The target was an IrrE N-terminal-like domain-containing protein from Listeriaceae, possibly a single domain of the full protein. Its binding site centred on β-strands bearing hydrophobic and acidic side chains, against which an 80-residue minibinder laid its second and third helices.

Target sequence: MLLEKLCDEFPHLEIVLEPKMNKKHKGQLIGRTVYLNKEQTSTELGCTFLEEAMHDLYTVGDISAQKTMTDRKQEQFARRRAYDYLISFDDLADCYYNGYTEYHEAAEYLDVSESFLRATIAYYKEKYGLMYDTGNYIINIEPTIEVFKADTTEYLYDYGC

Starting binder: GFEELRKYLERLRKEVEELIEKTGLEDSPQMKPIIRALEYAEMYLNEDTDGMSEEEKEQRRRMISRLLELAEANIESLQQ

In silico complex, binder last:
Amino acid sequence: MLLEKLCDEFPHLEIVLEPKMNKKHKGQLIGRTVYLNKEQTSTELGCTFLEEAMHDLYTVGDISAQKTMTDRKQEQFARRRAYDYLISFDDLADCYYNGYTEYHEAAEYLDVSESFLRATIAYYKEKYGLMYDTGNYIINIEPTIEVFKADTTEYLYDYGC
Amino acid sequence: GFEELRKYLERLRKEVEELIEKTGLEDSPQMKPIIRALEYAEMYLNEDTDGMSEEEKEQRRRMISRLLELAEANIESLQQ
């Protein structure tokens, strides 16, 4: 499960599933304990945990950049670090090769929430533009996932309309 | 057909060359995918189609067309 994998990667953080958390909050970091709203799916708990873990990591590690940001900008910064951590372009290309080109299909395949995937896509479009060149392939990620390879001896995925 | 796609490629190549001369941004993260897409389109256009079925040729044309359309959208984005 995503949450268990991420817990192993951040072993100094403790997790508490909180049944009476404010419904507007999905998670909260207090000290080294991540409180997670229990009214989320298993996949959503994993995504929420990672966002809080990035808050912890970048509060300790990059003091100068964090101190000059508003709380809202600090939250956005942490979320974007979570996007970079969990979903690579190779992961998105893998979705394409398995025929999961629509976002709801790709999110299910990657074991992330659809909202997390869509936020990641929006972030990558802002950062890299409409297309990205990995050196091995070109990938377009909006409105669906498309991959183009240099090797003309292999059949590319049929992008039928 | 394939001839129309080659003309499209050449038009976009000229636009990219002019944009690079104007901006000097050949190696930028935004320009690299455009240049690479045009390279892939040319490779696909130059590939021998002997032995391809009519369906395979049509799929090839659709792939080239889509790649050129994406490149064009990215060029337009850089000009804004």

Target residues M131, I138 and F148 formed a nonpolar patch, covered by the binder's P33, Y40, M63, L67 and L70. Salt bridges joined binder R36 to target D133 and binder R66 to target E146. Every edit below was made in the binder, and every residue numbered above 80 belongs to the target. Structures and binding changes alike were computed, not measured, with each variant judged by a score for its predicted interface.

## Mutant 1: R36Q/A37E/Q59E

In the starting design, R36 formed its salt bridge and lay against target I138, A37 grazed M131 and I138, and Q59 just reached D158. Replacing all three gave a mutant far inferior by the score, with no reliable placement on the target. Removing the salt bridge and putting a carboxylate beside nonpolar residues were both plausible causes, but their effects could not be separated.

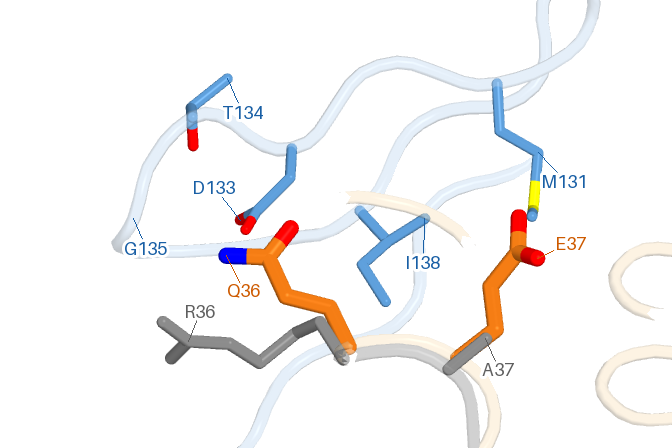
R36Q and A37E overlaid on the earlier pose near target M131, D133 and I138, with old side chains gray, new ones orange and target residues blue. Throughout, dashed lines are the polar contacts of just the one model drawn; the text follows the consensus of the predictions, so the two can differ.

## Mutant 2: P33A/Y40F/A73P

Binder P33 had rested on target M131, Y132 and D133, Y40 had covered I138, F148, K149 and A150, and A73 had brushed L130. The mutant was expected to be a weaker binder than the start, and its pose was uncertain. Proline, which lacks a backbone NH, may have disturbed helix 3, although losing the ring at 33 or the hydroxyl at 40 could also have mattered.

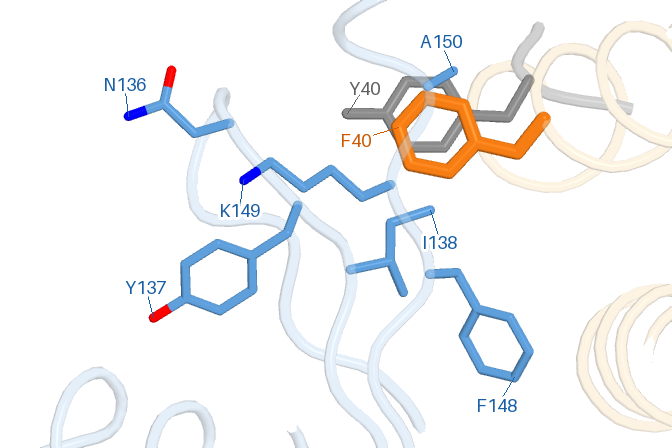
Y40F beside target I138, F148, K149 and A150.

## Mutant 3: A37W

A single edit put tryptophan in place of A37, whose methyl group lay just within reach of target M131 and I138. By the score, the result was far inferior to the start. No dependable complex emerged, suggesting that helix 2 ran too close to the strands here to admit an indole ring.

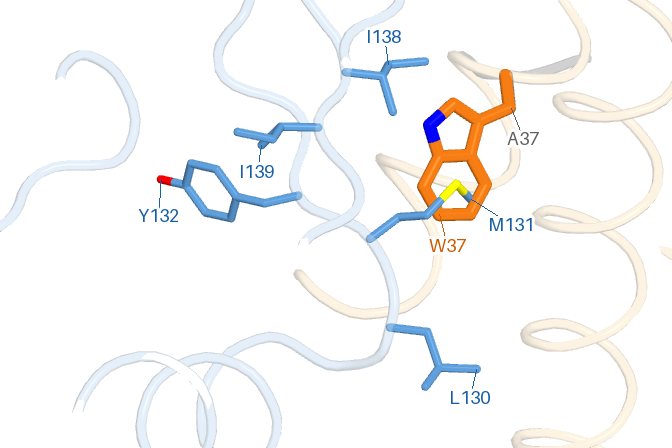
A37W overlaid on the earlier pose near target M131 and I138.

## Mutant 4: Y40K/Y44F/A73I

These edits changed Y40 on the nonpolar patch, A73 near target L130, and Y44, which hydrogen-bonded to the backbone of target K149 and leaned on T152. A much weaker binder was predicted, and its position could not be established. Lysine offered no aromatic face and phenylalanine no hydroxyl, so helix 2 may have lost two supports at once.

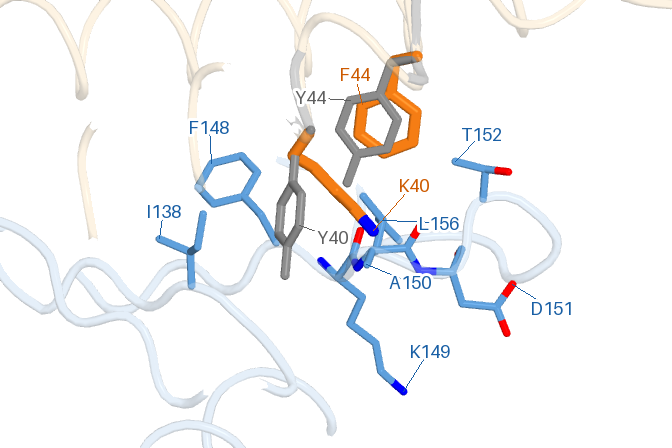
Y40K and Y44F overlaid on the earlier pose near target I138, F148, K149 and T152.

## Mutant 5: M63Y/L67A/L70V

Binder M63, L67 and L70 converged on target F148 from successive turns of helix 3, with L70 also meeting M131 and N140. Their joint replacement was far inferior by the score and left no trustworthy pose. Shortening both leucines probably hollowed out the packing around F148, while the rigid tyrosine may have fitted less readily than methionine.

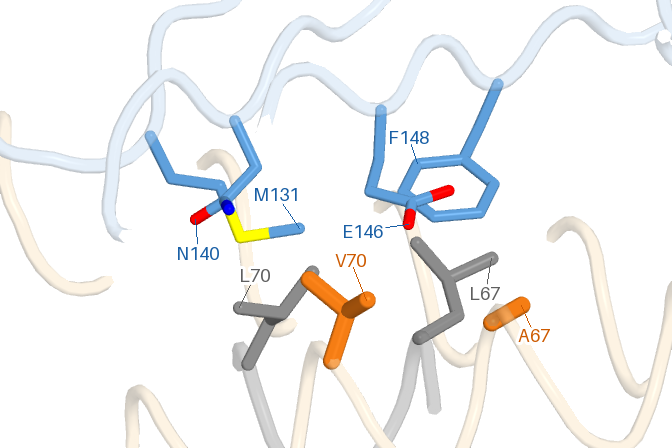
L70V and L67A near target M131, N140, E146 and F148.

## Mutant 6: R60W

Tryptophan replaced R60, a helix 3 residue with no lasting target contact. This mutant was superior by the score and became the running best. W60 lay against Y155 and Y159 on a target helix. Binder Y44 and E56 also gained contacts with Y155 and Y159, respectively, and Y40 reached Y137, while R36 left I138. The broad indole probably helped by extending the interface onto an aromatic surface that arginine had left unused.

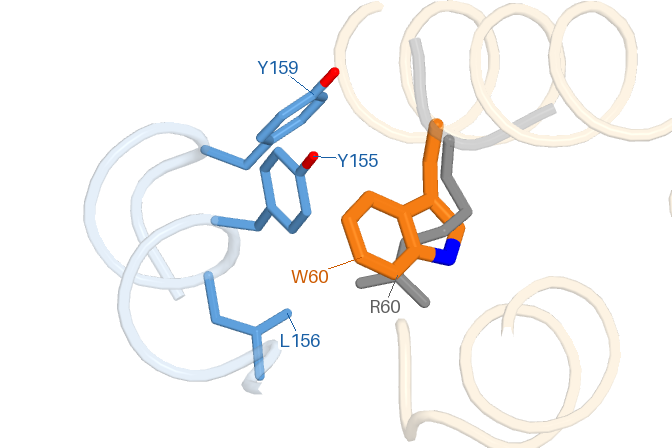
R60W with target Y155, L156 and Y159.

## Mutant 7: P33N/Q59K/A73L

In the design carrying W60, P33 touched target M131 and D133, Q59 rested on Y159, and A73 skimmed L130. The triple mutant was expected to be a stronger binder, and all its edits were carried forward.

N33 hydrogen-bonded to the target backbone at Y128, M131 and D133, whereas K59 and L73 made only glancing contacts. Binder Y40 gained a hydrogen bond to D133, and Q30 settled against Y128. Asparagine's amide can pair with exposed backbone as proline's ring cannot, making it a plausible contributor, though it was not tested alone.

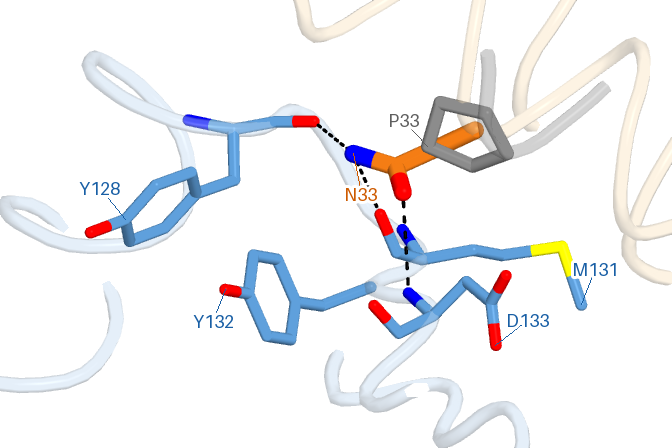
P33N with target Y128, M131, Y132 and D133.

## Mutant 8: P29R/Q30R/E47I

Before these edits, P29 lightly touched target K127 and Y128, Q30 hydrogen-bonded to the backbone of E126 and K127, and E47 hydrogen-bonded to T152 and contacted L156. The mutant was inferior to the running best by the score. The binder shifted: R29 met target Y97, R30 grazed D151, I47 found no steady partner, and N33 lost its bond to Y128 and its packing against M131 and Y132. Changing contacts at both ends of helix 2 may have let it slide.

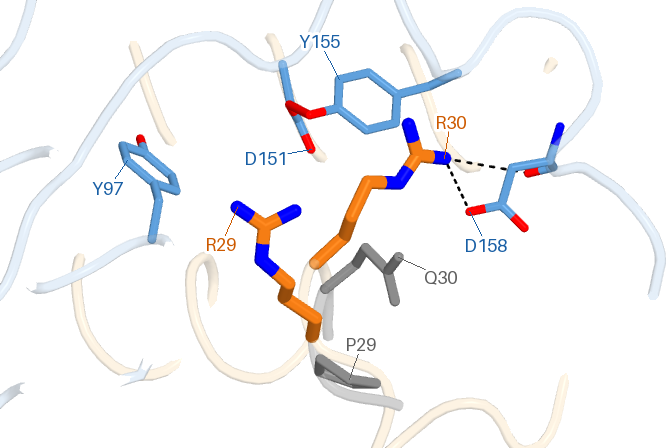
Q30R and P29R near target Y97 and D151, with the old binder overlaid on the new pose.

## Mutant 9: Q30N/Y40H/K59R

Here the edits fell on Q30, with its bonds to the target backbone, K59, at the fringe of Y159, and Y40, which hydrogen-bonded to D133 and spread across the strands. The mutant was expected to be a much weaker binder and could not be placed with confidence. Histidine, smaller and more polar than tyrosine, may have failed to fill that central position, and the shorter amide at 30 may have added to the cost.

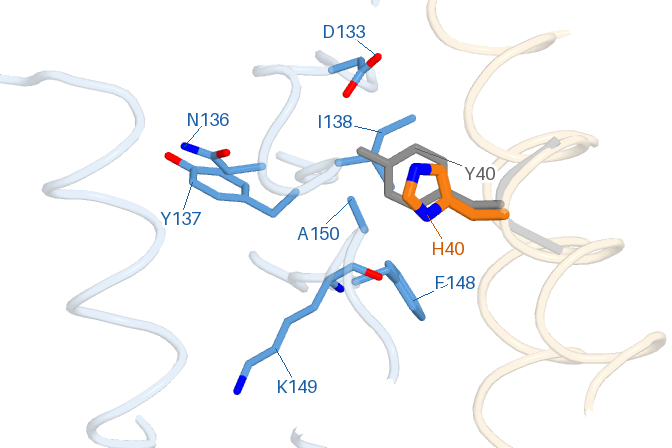
Y40H overlaid on the earlier pose near target D133, Y137, I138 and F148.

## Mutant 10: Q30P/E56Q/L67M

Besides its hydrogen bonds, Q30 had contacted target Y128 and G129, while E56 had touched Y159 and L67 had touched F148. Superior by the score, this mutant took over as the running best.

P30 sat against target Y128, Q56 reached C161, and M67 spanned I138 and F148. Among other adjustments, binder R66 gained a hydrogen bond to T144, and K59 gained contact with Y159 as M52 lost it. Proline is often accommodated near the start of a helix, and flexible methionine may have followed the patch more closely, but no edit could be credited individually.

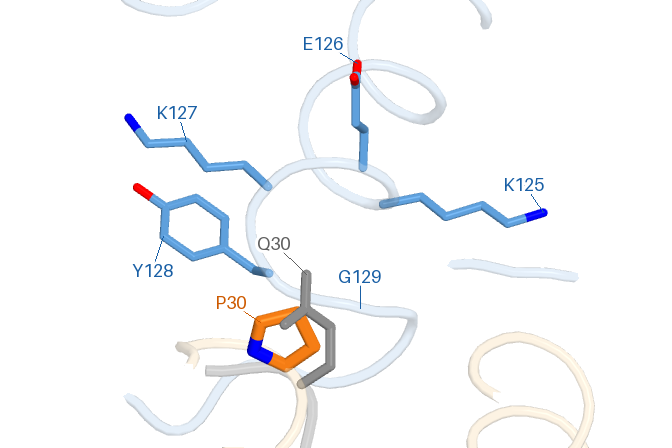
Q30P near target E126, K127, Y128 and G129.

## Mutant 11: M52K

Lysine replaced M52, a binder loop residue resting on target L156. The prediction was for a much weaker binder. K52 scarcely reached L156, and the losses extended to the R36 salt bridge with target D133, the Y44 contact with Y155 and the E47 hydrogen bond to T152. A charged side chain apparently could not supply the nonpolar contact that helped seat this end of the binder.

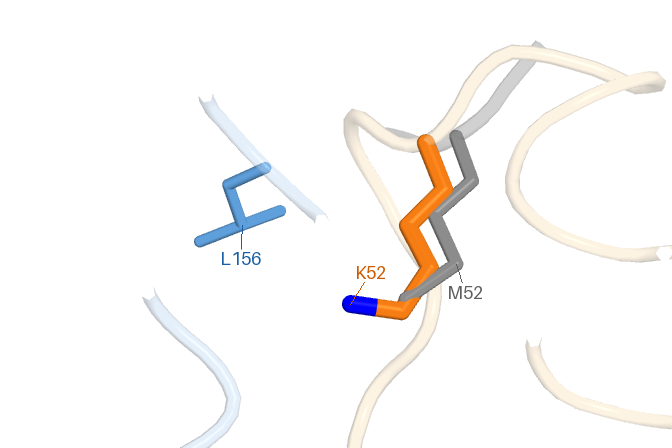
M52K beside target L156, with the old binder overlaid on the new pose.

## Mutant 12: I34V

Binder I34, in marginal contact with target M131, was shortened to valine. The mutant was comparable by the score, so the running best stood. V34 had no persistent target contact, while binder M52 gained contact with C161 and Q56 with Y159. The deleted carbon had probably contributed little.

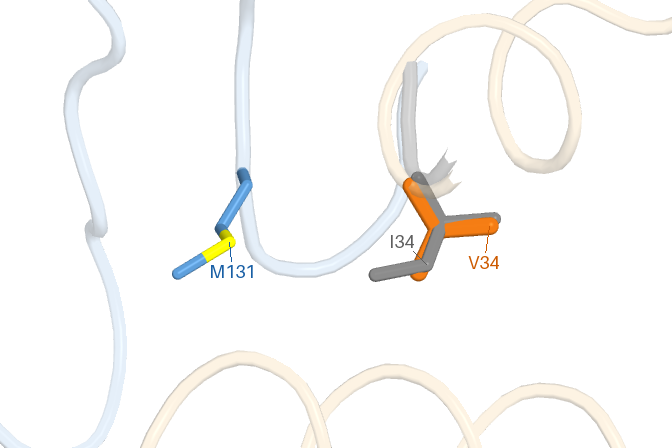
I34V near target M131.

## Mutant 13: M52F/M67L/A71S

In the running best, M52 lay on target L156, M67 on I138 and F148, and A71 on M131. Editing all three left expected binding about the same, and the mutant was not kept. F52 covered L156, Y159 and G160, but L67 retained only F148, and S71 loosened from M131. Broader packing in the loop may have offset thinner packing along helix 3.

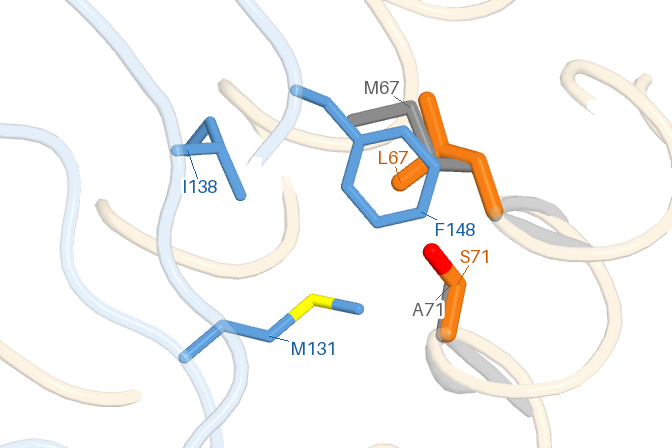
M67L and A71S with target M131, I138 and F148.

## Mutant 14: E21A

Alanine replaced E21, which sat on helix 1 without a steady target partner. The score was essentially unchanged, and the running best was retained. A21 likewise stayed clear of the target, consistent with a position outside the interface.

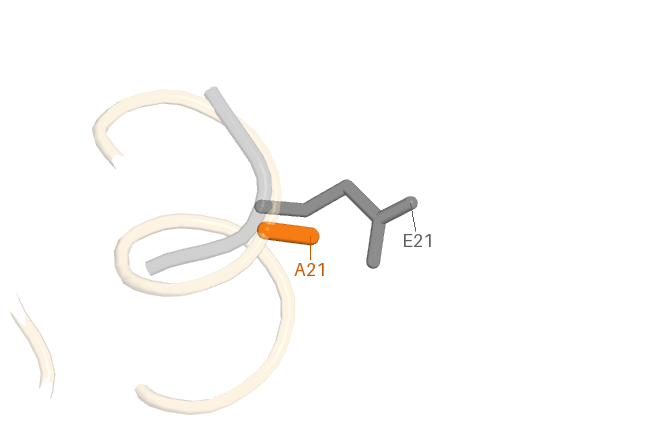
E21A, with no target residue near enough to be drawn.

## Mutant 15: P29V

Binder P29, by now packed against target Y128, was changed to valine. The two designs were expected to bind about equally, and proline stayed. V29 met the same ring, suggesting that either compact nonpolar side chain could serve.

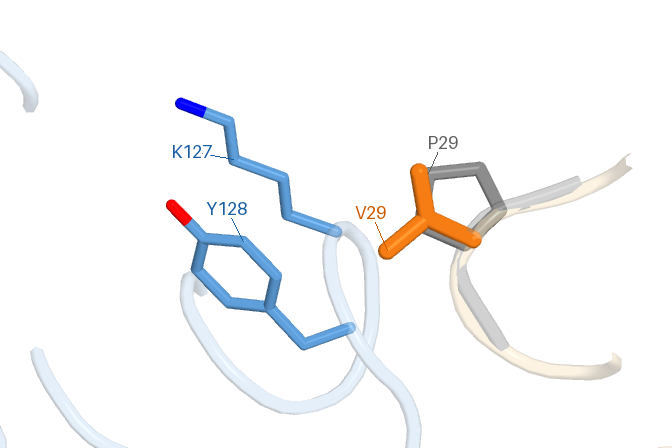
P29V beside target K127 and Y128.

## Mutant 16: M67L/A71S/N74T

The edits at M67 and A71, both on the nonpolar patch, returned alongside one at N74, which touched target L130 and hydrogen-bonded to its backbone. This combination was far inferior by the score.

T74 lost that bond and only skirted L130 and M131. L67 and S71 again made reduced contacts, and binder R66 lost its bond to T144. Comparison with mutant 13 pointed to N74T, threonine perhaps being too short to reach the backbone, although F52 might have masked a cost of the shared edits there.

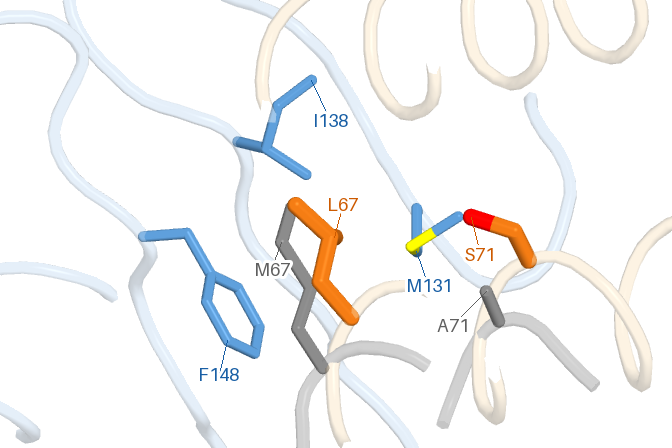
M67L and A71S near target M131, I138 and F148.

## The best design

Mutant 10 was the best overall. It carried Q30P/P33N/E56Q/Q59K/R60W/L67M/A73L, had a confidently predicted interface, and was expected to be a much stronger binder than the start.

Final binder: GFEELRKYLERLRKEVEELIEKTGLEDSPPMKNIIRALEYAEMYLNEDTDGMSEEQKEKWRRMISRMLELAELNIESLQQ

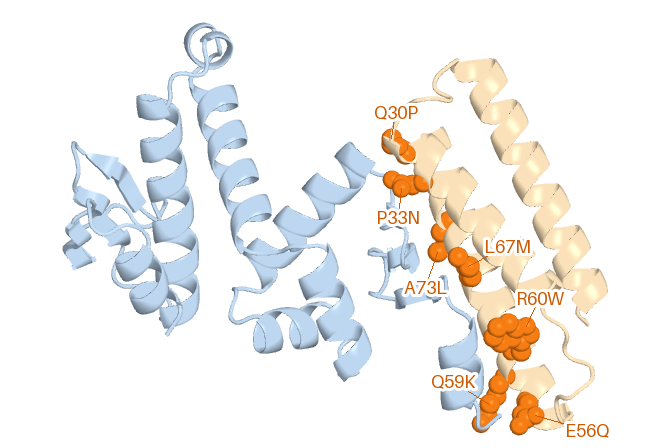
The final complex, with the target pale blue, the binder pale orange and side chains that differ from the start as orange spheres.

## What the target wants from a binder

The predictions favored close nonpolar packing over target M131, I138 and F148, with tyrosine at binder position 40, long hydrophobic side chains at 63, 67 and 70, and a small residue at 37. They also favored covering the target helix, with tryptophan at 60 against Y155 and Y159 and a hydrophobic residue at 52 against L156. The preferences at 37, 52 and 60 rested on single edits and were the clearest.

Around this core, the favored design used asparagines at 33 and 74 and tyrosine at 44 to bond to the target backbone, glutamate at 47 to bond to T152, and arginines at 36 and 66 to pair with D133 and E146. Positions 21, 29 and 34 tolerated the edits tried. The predictions argued against bulk at 37 and lysine at 52 and, less certainly because the edits came in groups, against replacing Y40, shrinking the side chains around F148, putting proline within helix 3 or stripping away those polar contacts.